User: How can a small helical protein grip a surface that mixes exposed aromatic rings, charges of both signs and loops with open backbone groups? My target is a DUF669 domain-containing protein from Coriobacteriales.

Target: MRKVNWASVTASTDEGFEKLPAGPYVAVITDATDHEDKQYVEIVYDIAEGEHKGYYSDDWGKSHPYAHHIFMSYKDTALGMLKGRLEAIQSSNPGFDAFAAWDAGRLDMFRGRLVGINLQEEEYERNDGDTGIRLNVVQVVDAQKVRDGLVKTRERKTLDAKKAHVPTTQAEKAAFNDVDIPF

Starting 72-residue minibinder: MTPENRRRLNFVAEQSNGHKLLARADGETALAASFKRLGDEVQAAIDDDAPVGDEQAAQYEAELKRLIFAIQ

Structure prediction before any mutation:
Amino acid sequence: MRKVNWASVTASTDEGFEKLPAGPYVAVITDATDHEDKQYVEIVYDIAEGEHKGYYSDDWGKSHPYAHHIFMSYKDTALGMLKGRLEAIQSSNPGFDAFAAWDAGRLDMFRGRLVGINLQEEEYERNDGDTGIRLNVVQVVDAQKVRDGLVKTRERKTLDAKKAHVPTTQAEKAAFNDVDIPF
Amino acid sequence: MTPENRRRLNFVAEQSNGHKLLARADGETALAASFKRLGDEVQAAIDDDAPVGDEQAAQYEAELKRLIFAIQ
């Protein structure tokens, strides 16, 4: 039996590997990068408030920046959604002019800014028929709406059991993806 | 797989998921499905610690680039 100085040992628990629950969060933008060749800005974020604050700030989150990112398209067809996202960032940060920063190419000014996000679970097929779960950012909204409880957790997006059906119309394509907004 | 190949696959899976959501936002449903297929396959390999070697990892990376840049 080895003698142990228990006072110097921090207990770990079997609960130490808790997944991030689906639902709304106040997030902080930690990086913003322009991908001009594909016309999108890549936002990297962390959880800014609540029980899971700093969820991505550990070594795993720092080495997996692509696991907590948002791609914001600026193609002509996506400008309405982009405007809504910039409005959400601006309203979340009193005194910040998100449109002026965007127009000036000052993506560095987005670092440290808050925004509300909504994370939805989406199923994927693992080998041998098992199912895995991934989180997607499906809404970008005013952070205060999240704090006020006005943003609702979306139901998990499940695998399509009718794999033979191929969507042939815009409505069917939207229903096939089970996503009712472009972000 | 090796730690290096795991990092390569994590990059592919995470980028594929981002581009899937980007393609959905752009109304490119078929492209989004292609990114979903790639991302799901690679994520499953990561989850299962599959014996993915350097050649297979490079094939996943090449497919990601092909989908991103529409290389014909």

Model: It has to cover the rings while giving polar groups partners in place of the water they lose. The structures and binding outcomes discussed here all come from computational prediction, not measurement. Each candidate is compared with the parent, the best design so far.

User: What does the binder substitution E14T do?

Model: It is strongly disfavored by the calculation. Glu14, in binder helix 1, lies against the target's His64, Tyr66 and Ala67. Short, branched threonine may fail to span that loop, but the candidate has no reliable placement to inspect.

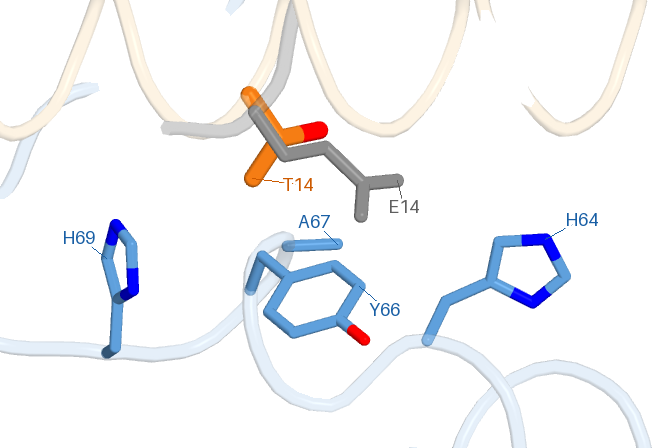
E14T is shown near target His64, Tyr66, Ala67 and His69, with the old side chain gray, the new one orange and target residues blue. Throughout, dashed lines are the polar contacts of just the one model drawn; the text counts only contacts that most of the models share.

User: And K20E, on the same helix?

Model: Predicted binding diminishes sharply. The binder's Lys20 forms a salt bridge with target Glu122, although it also sits near target Arg134. Reversing the charge probably turns that bridge into repulsion, but the modelled arrangement is too uncertain to confirm this.

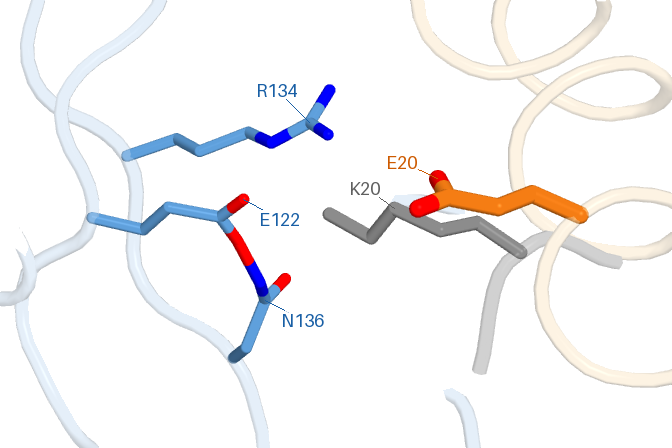
K20E appears with target Glu122, Arg134 and Asn136.

User: What about F11A+L21Q?

Model: The calculation favors this pair, which becomes the parent. In helix 1, Ala11 still meets target Tyr66, as phenylalanine does, while Gln21 only grazes target Asn136, where leucine rests more fully. The binder's Asn10 and Glu14 gain hydrogen bonds to the target backbone at Ser63 and Tyr66, though helices 2 and 3 lose some packing. Helix 1 may settle better against the loop, but neither substitution is isolated here.

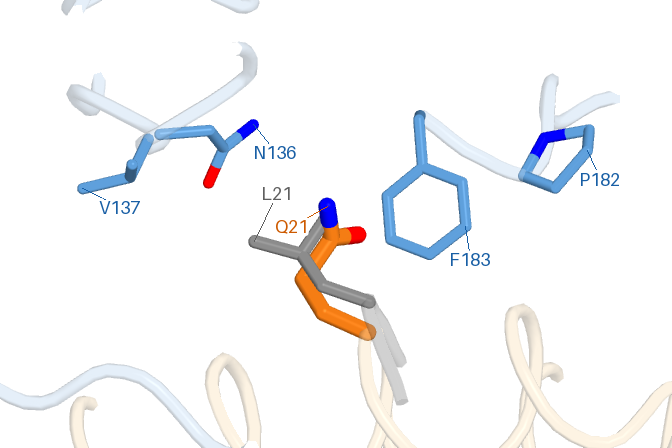
L21Q is drawn with target Asn136, Val137, Pro182 and Phe183.

User: How does D47H+A70Y+Q72W fare?

Model: It is predicted to diminish binding greatly. In helix 2, His47 hydrogen-bonds to target Arg126 but lacks aspartate's salt bridge to it and hydrogen bond to target Tyr124. Near the binder's end, Tyr70 makes a backbone hydrogen bond with target Lys38, and Trp72 finds no lasting partner. The lost charge pairing is a plausible cause, though any of these substitutions could contribute.

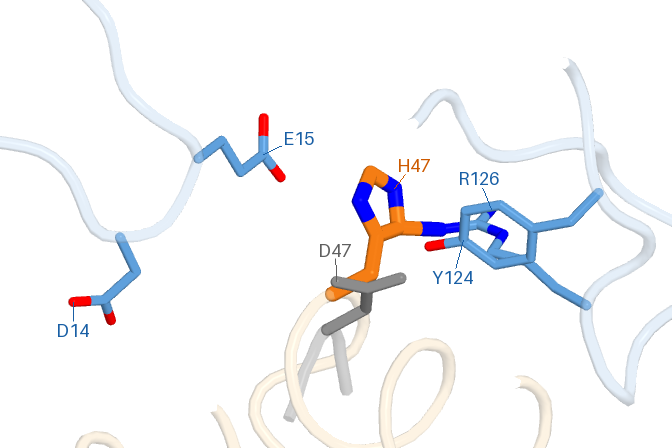
D47H is shown with target Asp14, Glu15, Tyr124 and Arg126.

User: What happens with D40L?

Model: The calculation heavily disfavors it. Leucine in helix 2 leans on target Tyr124 but gives up aspartate's salt bridge to target Arg134. Nonpolar contact apparently cannot repay that loss.

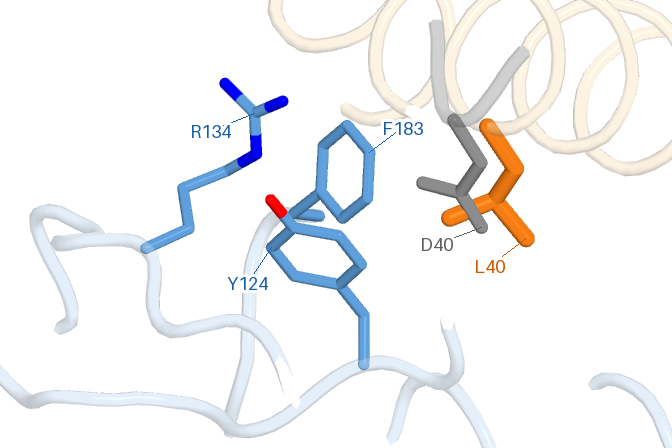
D40L appears with target Tyr124, Arg134 and Phe183.

User: And R7K+Q21N?

Model: Expected binding falls steeply. In helix 1, Lys7 loses arginine's contact with target Ser63, while Asn21 touches target Phe183. The binder's hydrogen bonds to the backbone of target Ser63 and Tyr66 also disappear, suggesting that even these conservative changes together loosen its hold on the loop.

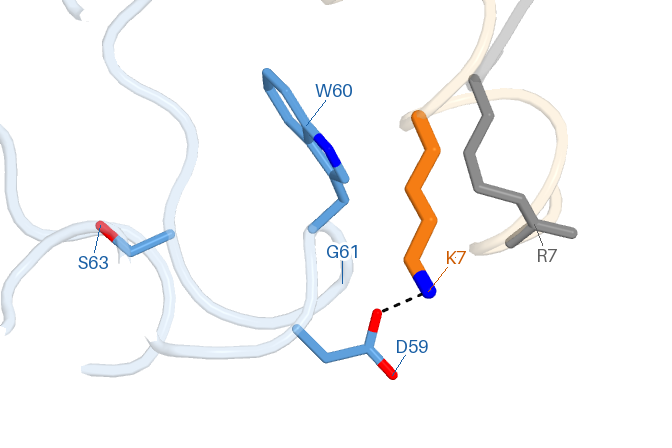
R7K is drawn with target Asp59, Trp60, Gly61 and Ser63.

User: What about G39Y+D40I, in helix 2?

Model: This candidate is disfavored by the calculation. The binder's Tyr39 lies against target Tyr124 and Arg134, where glycine offers almost nothing, and its Asn17 gains a hydrogen bond to that arginine. Ile40, however, merely brushes target Glu125. Losing the salt bridge to target Arg134 may outweigh the additions.

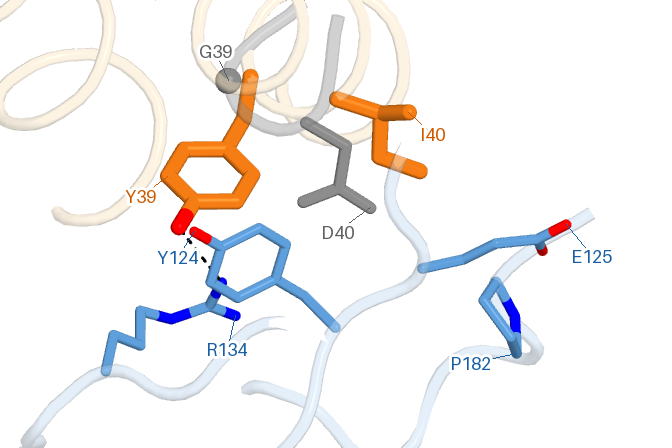
G39Y+D40I is shown with target Tyr124, Glu125, Arg134 and Pro182.

User: How does Q15D+D40E compare?

Model: It is computed to diminish binding severely. In the parent, Gln15 of helix 1 rests on target Tyr66, and Asp40 pairs with target Arg134. Aspartate may suit the ring poorly, or the longer glutamate may misplace its charge. With no dependable structure for this candidate, the cause stays open.

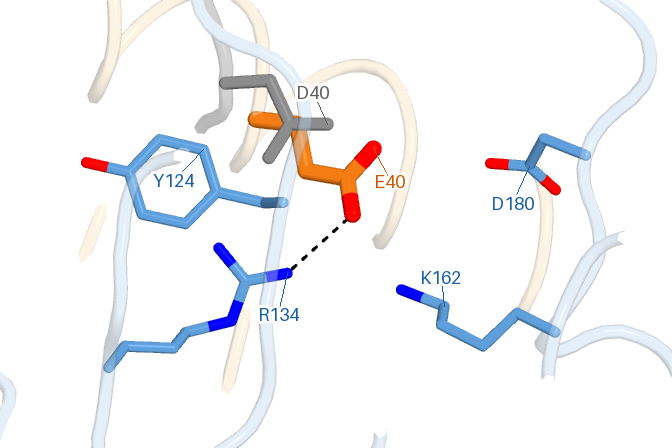
D40E appears with target Tyr124, Arg134, Lys162 and Asp180.

User: What does A44N do?

Model: It is predicted to boost binding and is carried forward. Alanine in helix 2 hardly reaches target Asn127. Asparagine hydrogen-bonds to the backbone of target Glu125 and Asn127, and also to Arg126. Its amide can both donate and accept hydrogen bonds, which likely suits this exposed stretch of backbone.

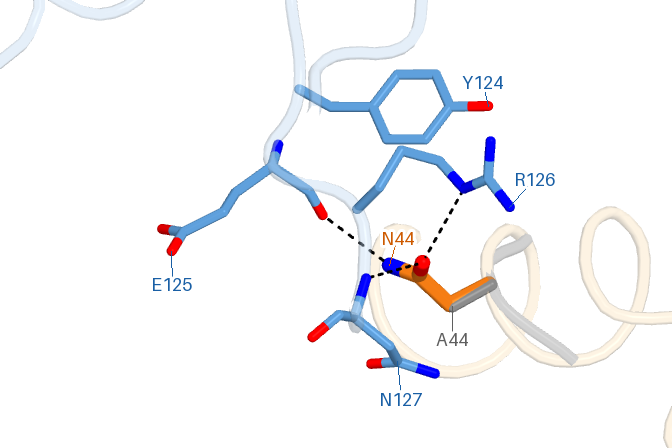
A44N is drawn with target Tyr124, Glu125, Arg126 and Asn127.

User: And Q21L, restoring the starting residue?

Model: Predicted binding is essentially unchanged, so the parent stays. The binder's Gln21 hydrogen-bonds to target Asn136 in this parent, whereas leucine sits against target Asn136 and Phe183. Polar and nonpolar contact seem to trade evenly here.

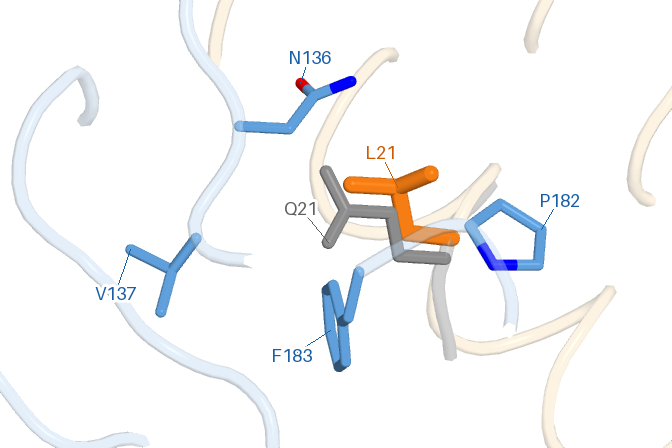
Q21L is shown with target Asn136, Val137, Pro182 and Phe183.

User: What about R7T+H19L+Q21L?

Model: This helix 1 combination is favored by the calculation and becomes the parent. Thr7 touches target Pro65 as well as Ser63. Leu19 keeps histidine's contact with target Phe71 but not Tyr40, and Leu21 rests on target Asn136 without a hydrogen bond. Backbone bonding to target Lys38 shifts from the binder's Ile68 to Phe69 and Ile71. Since Q21L alone is neutral, the gain may come from nonpolar contact at position 7, 19 or both.

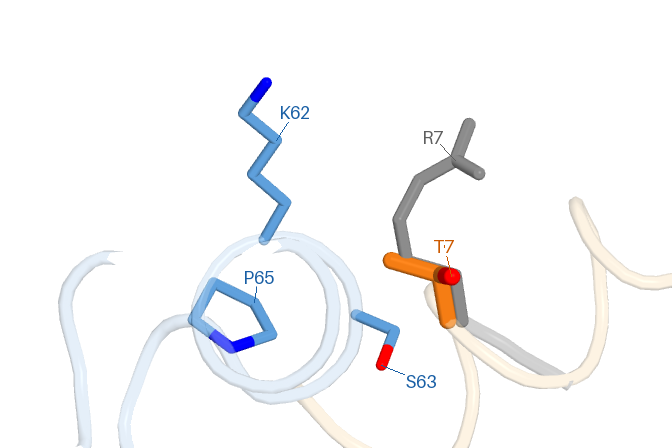
R7T appears with target Lys62, Ser63 and Pro65.

User: How does E14R fare?

Model: Modelled binding diminishes. Arginine still meets target Tyr66 and Ala67 and adds a backbone hydrogen bond with His69, but loses glutamate's contact with His64 and its bonds to the loop backbone. The binder's Asn10 also loses its hydrogen bonds there, so arginine probably disturbs the local fit.

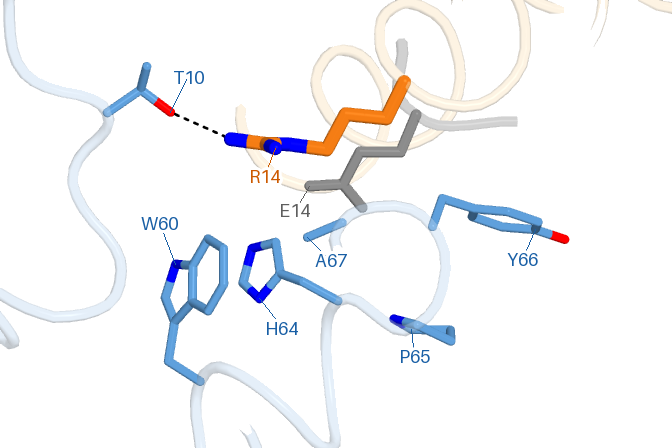
E14R is drawn with target Thr10, Trp60, His64, Pro65, Tyr66 and Ala67.

User: And D26L?

Model: The calculation disfavors it by a wide margin. Asp26, in helix 1, hydrogen-bonds to target Ser73 and forms a salt bridge with target Lys75. Leucine touches both but can make neither bond, presumably covering polar groups without satisfying them.

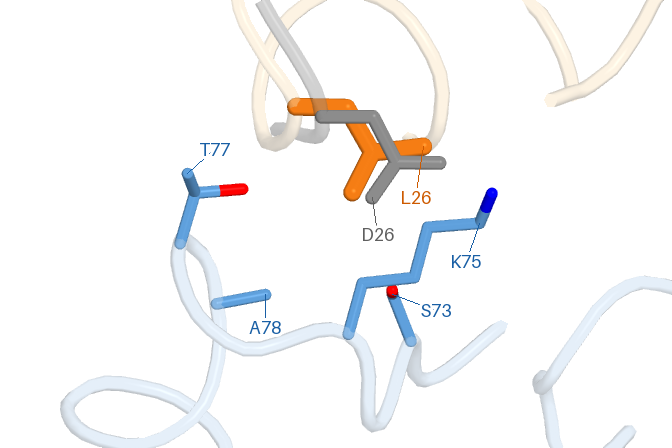
D26L is shown with target Ser73, Lys75, Thr77 and Ala78.

User: What happens with T7I+E14F+R24E?

Model: Computed binding stays about level, and the parent is kept. Ile7 meets the same target residues as threonine, and binder position 24 has no stable partner either way. Phe14 covers target His64, Tyr66 and Ala67 without glutamate's hydrogen bonds. Covering that patch may matter more than charge, though the accompanying substitutions could mask a cost.

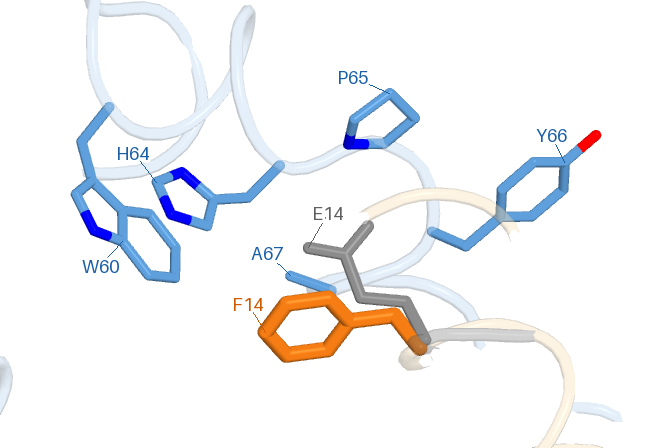
E14F appears with target Trp60, His64, Pro65, Tyr66 and Ala67, with the old binder overlaid on the new pose.

User: What about L19Y+R24Y?

Model: The calculation has no clear preference, so neither substitution is retained. Tyr19 keeps the contact with target Phe71 and adds a hydrogen bond to target Tyr40. Tyr24, unlike arginine, reaches target Ile181, Pro182 and Phe183, while the binder's Leu21 leaves target Asn136. The contacts do not explain why these additions bring no gain.

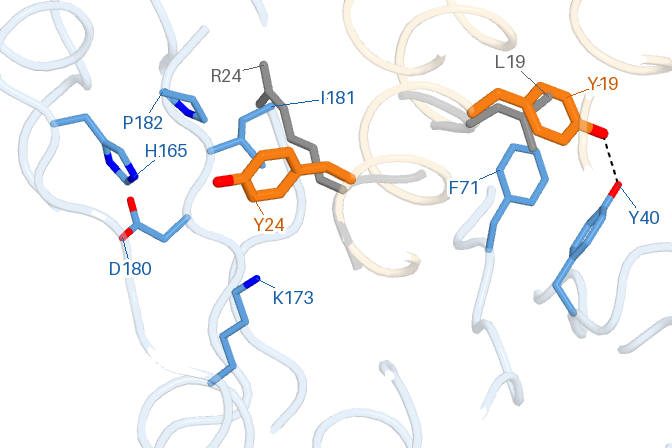
L19Y+R24Y is drawn with target Tyr40, Phe71, His165, Lys173, Asp180, Ile181 and Pro182.

User: Which design ranks highest overall?

Model: The one carrying R7T+F11A+H19L+A44N, which the calculation strongly favors over the start and models with a confident interface.

Its sequence: MTPENRTRLNAVAEQSNGLKLLARADGETALAASFKRLGDEVQNAIDDDAPVGDEQAAQYEAELKRLIFAIQ

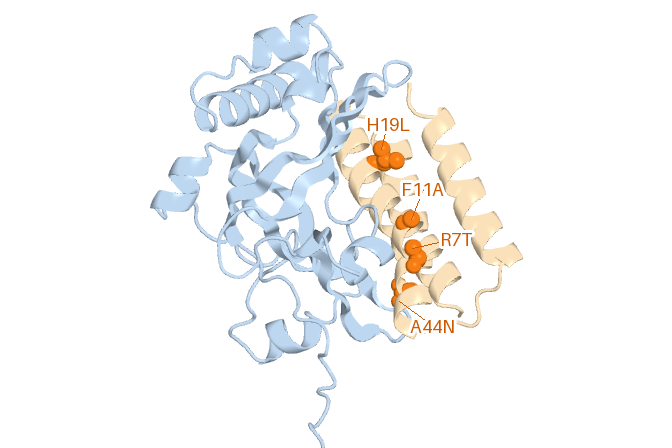
The whole final complex shows the target in pale blue and the binder in pale orange, with side chains that differ from the start as orange spheres.

User: What does this target want from a binder?

Model: The predictions favor matched charges around a modest nonpolar patch. The binder's Lys20, Asp26 and Asp40 pair with target Glu122, Lys75 and Arg134, respectively, and its Asp47 and Asp48 with target Arg126. An amide at binder position 44 suits the neighboring target backbone, while the binder's Leu19 and Leu22 cover target Phe71.

Along the target loop around Tyr66, the favored binder has compact residues at 7 and 11, although these are assessed only in combinations, and a hydrogen-bonding Asn10. Its position 14 appears to need a side chain that spans target His64, Tyr66 and Ala67, as glutamate and phenylalanine do. Binder position 21 accepts leucine or glutamine, and 19 and 24 seem tolerant too.

The predictions argue against threonine or arginine at binder position 14, charge reversal at 20, and trading the aspartate salt bridges at 26 or 40 for hydrophobic contact.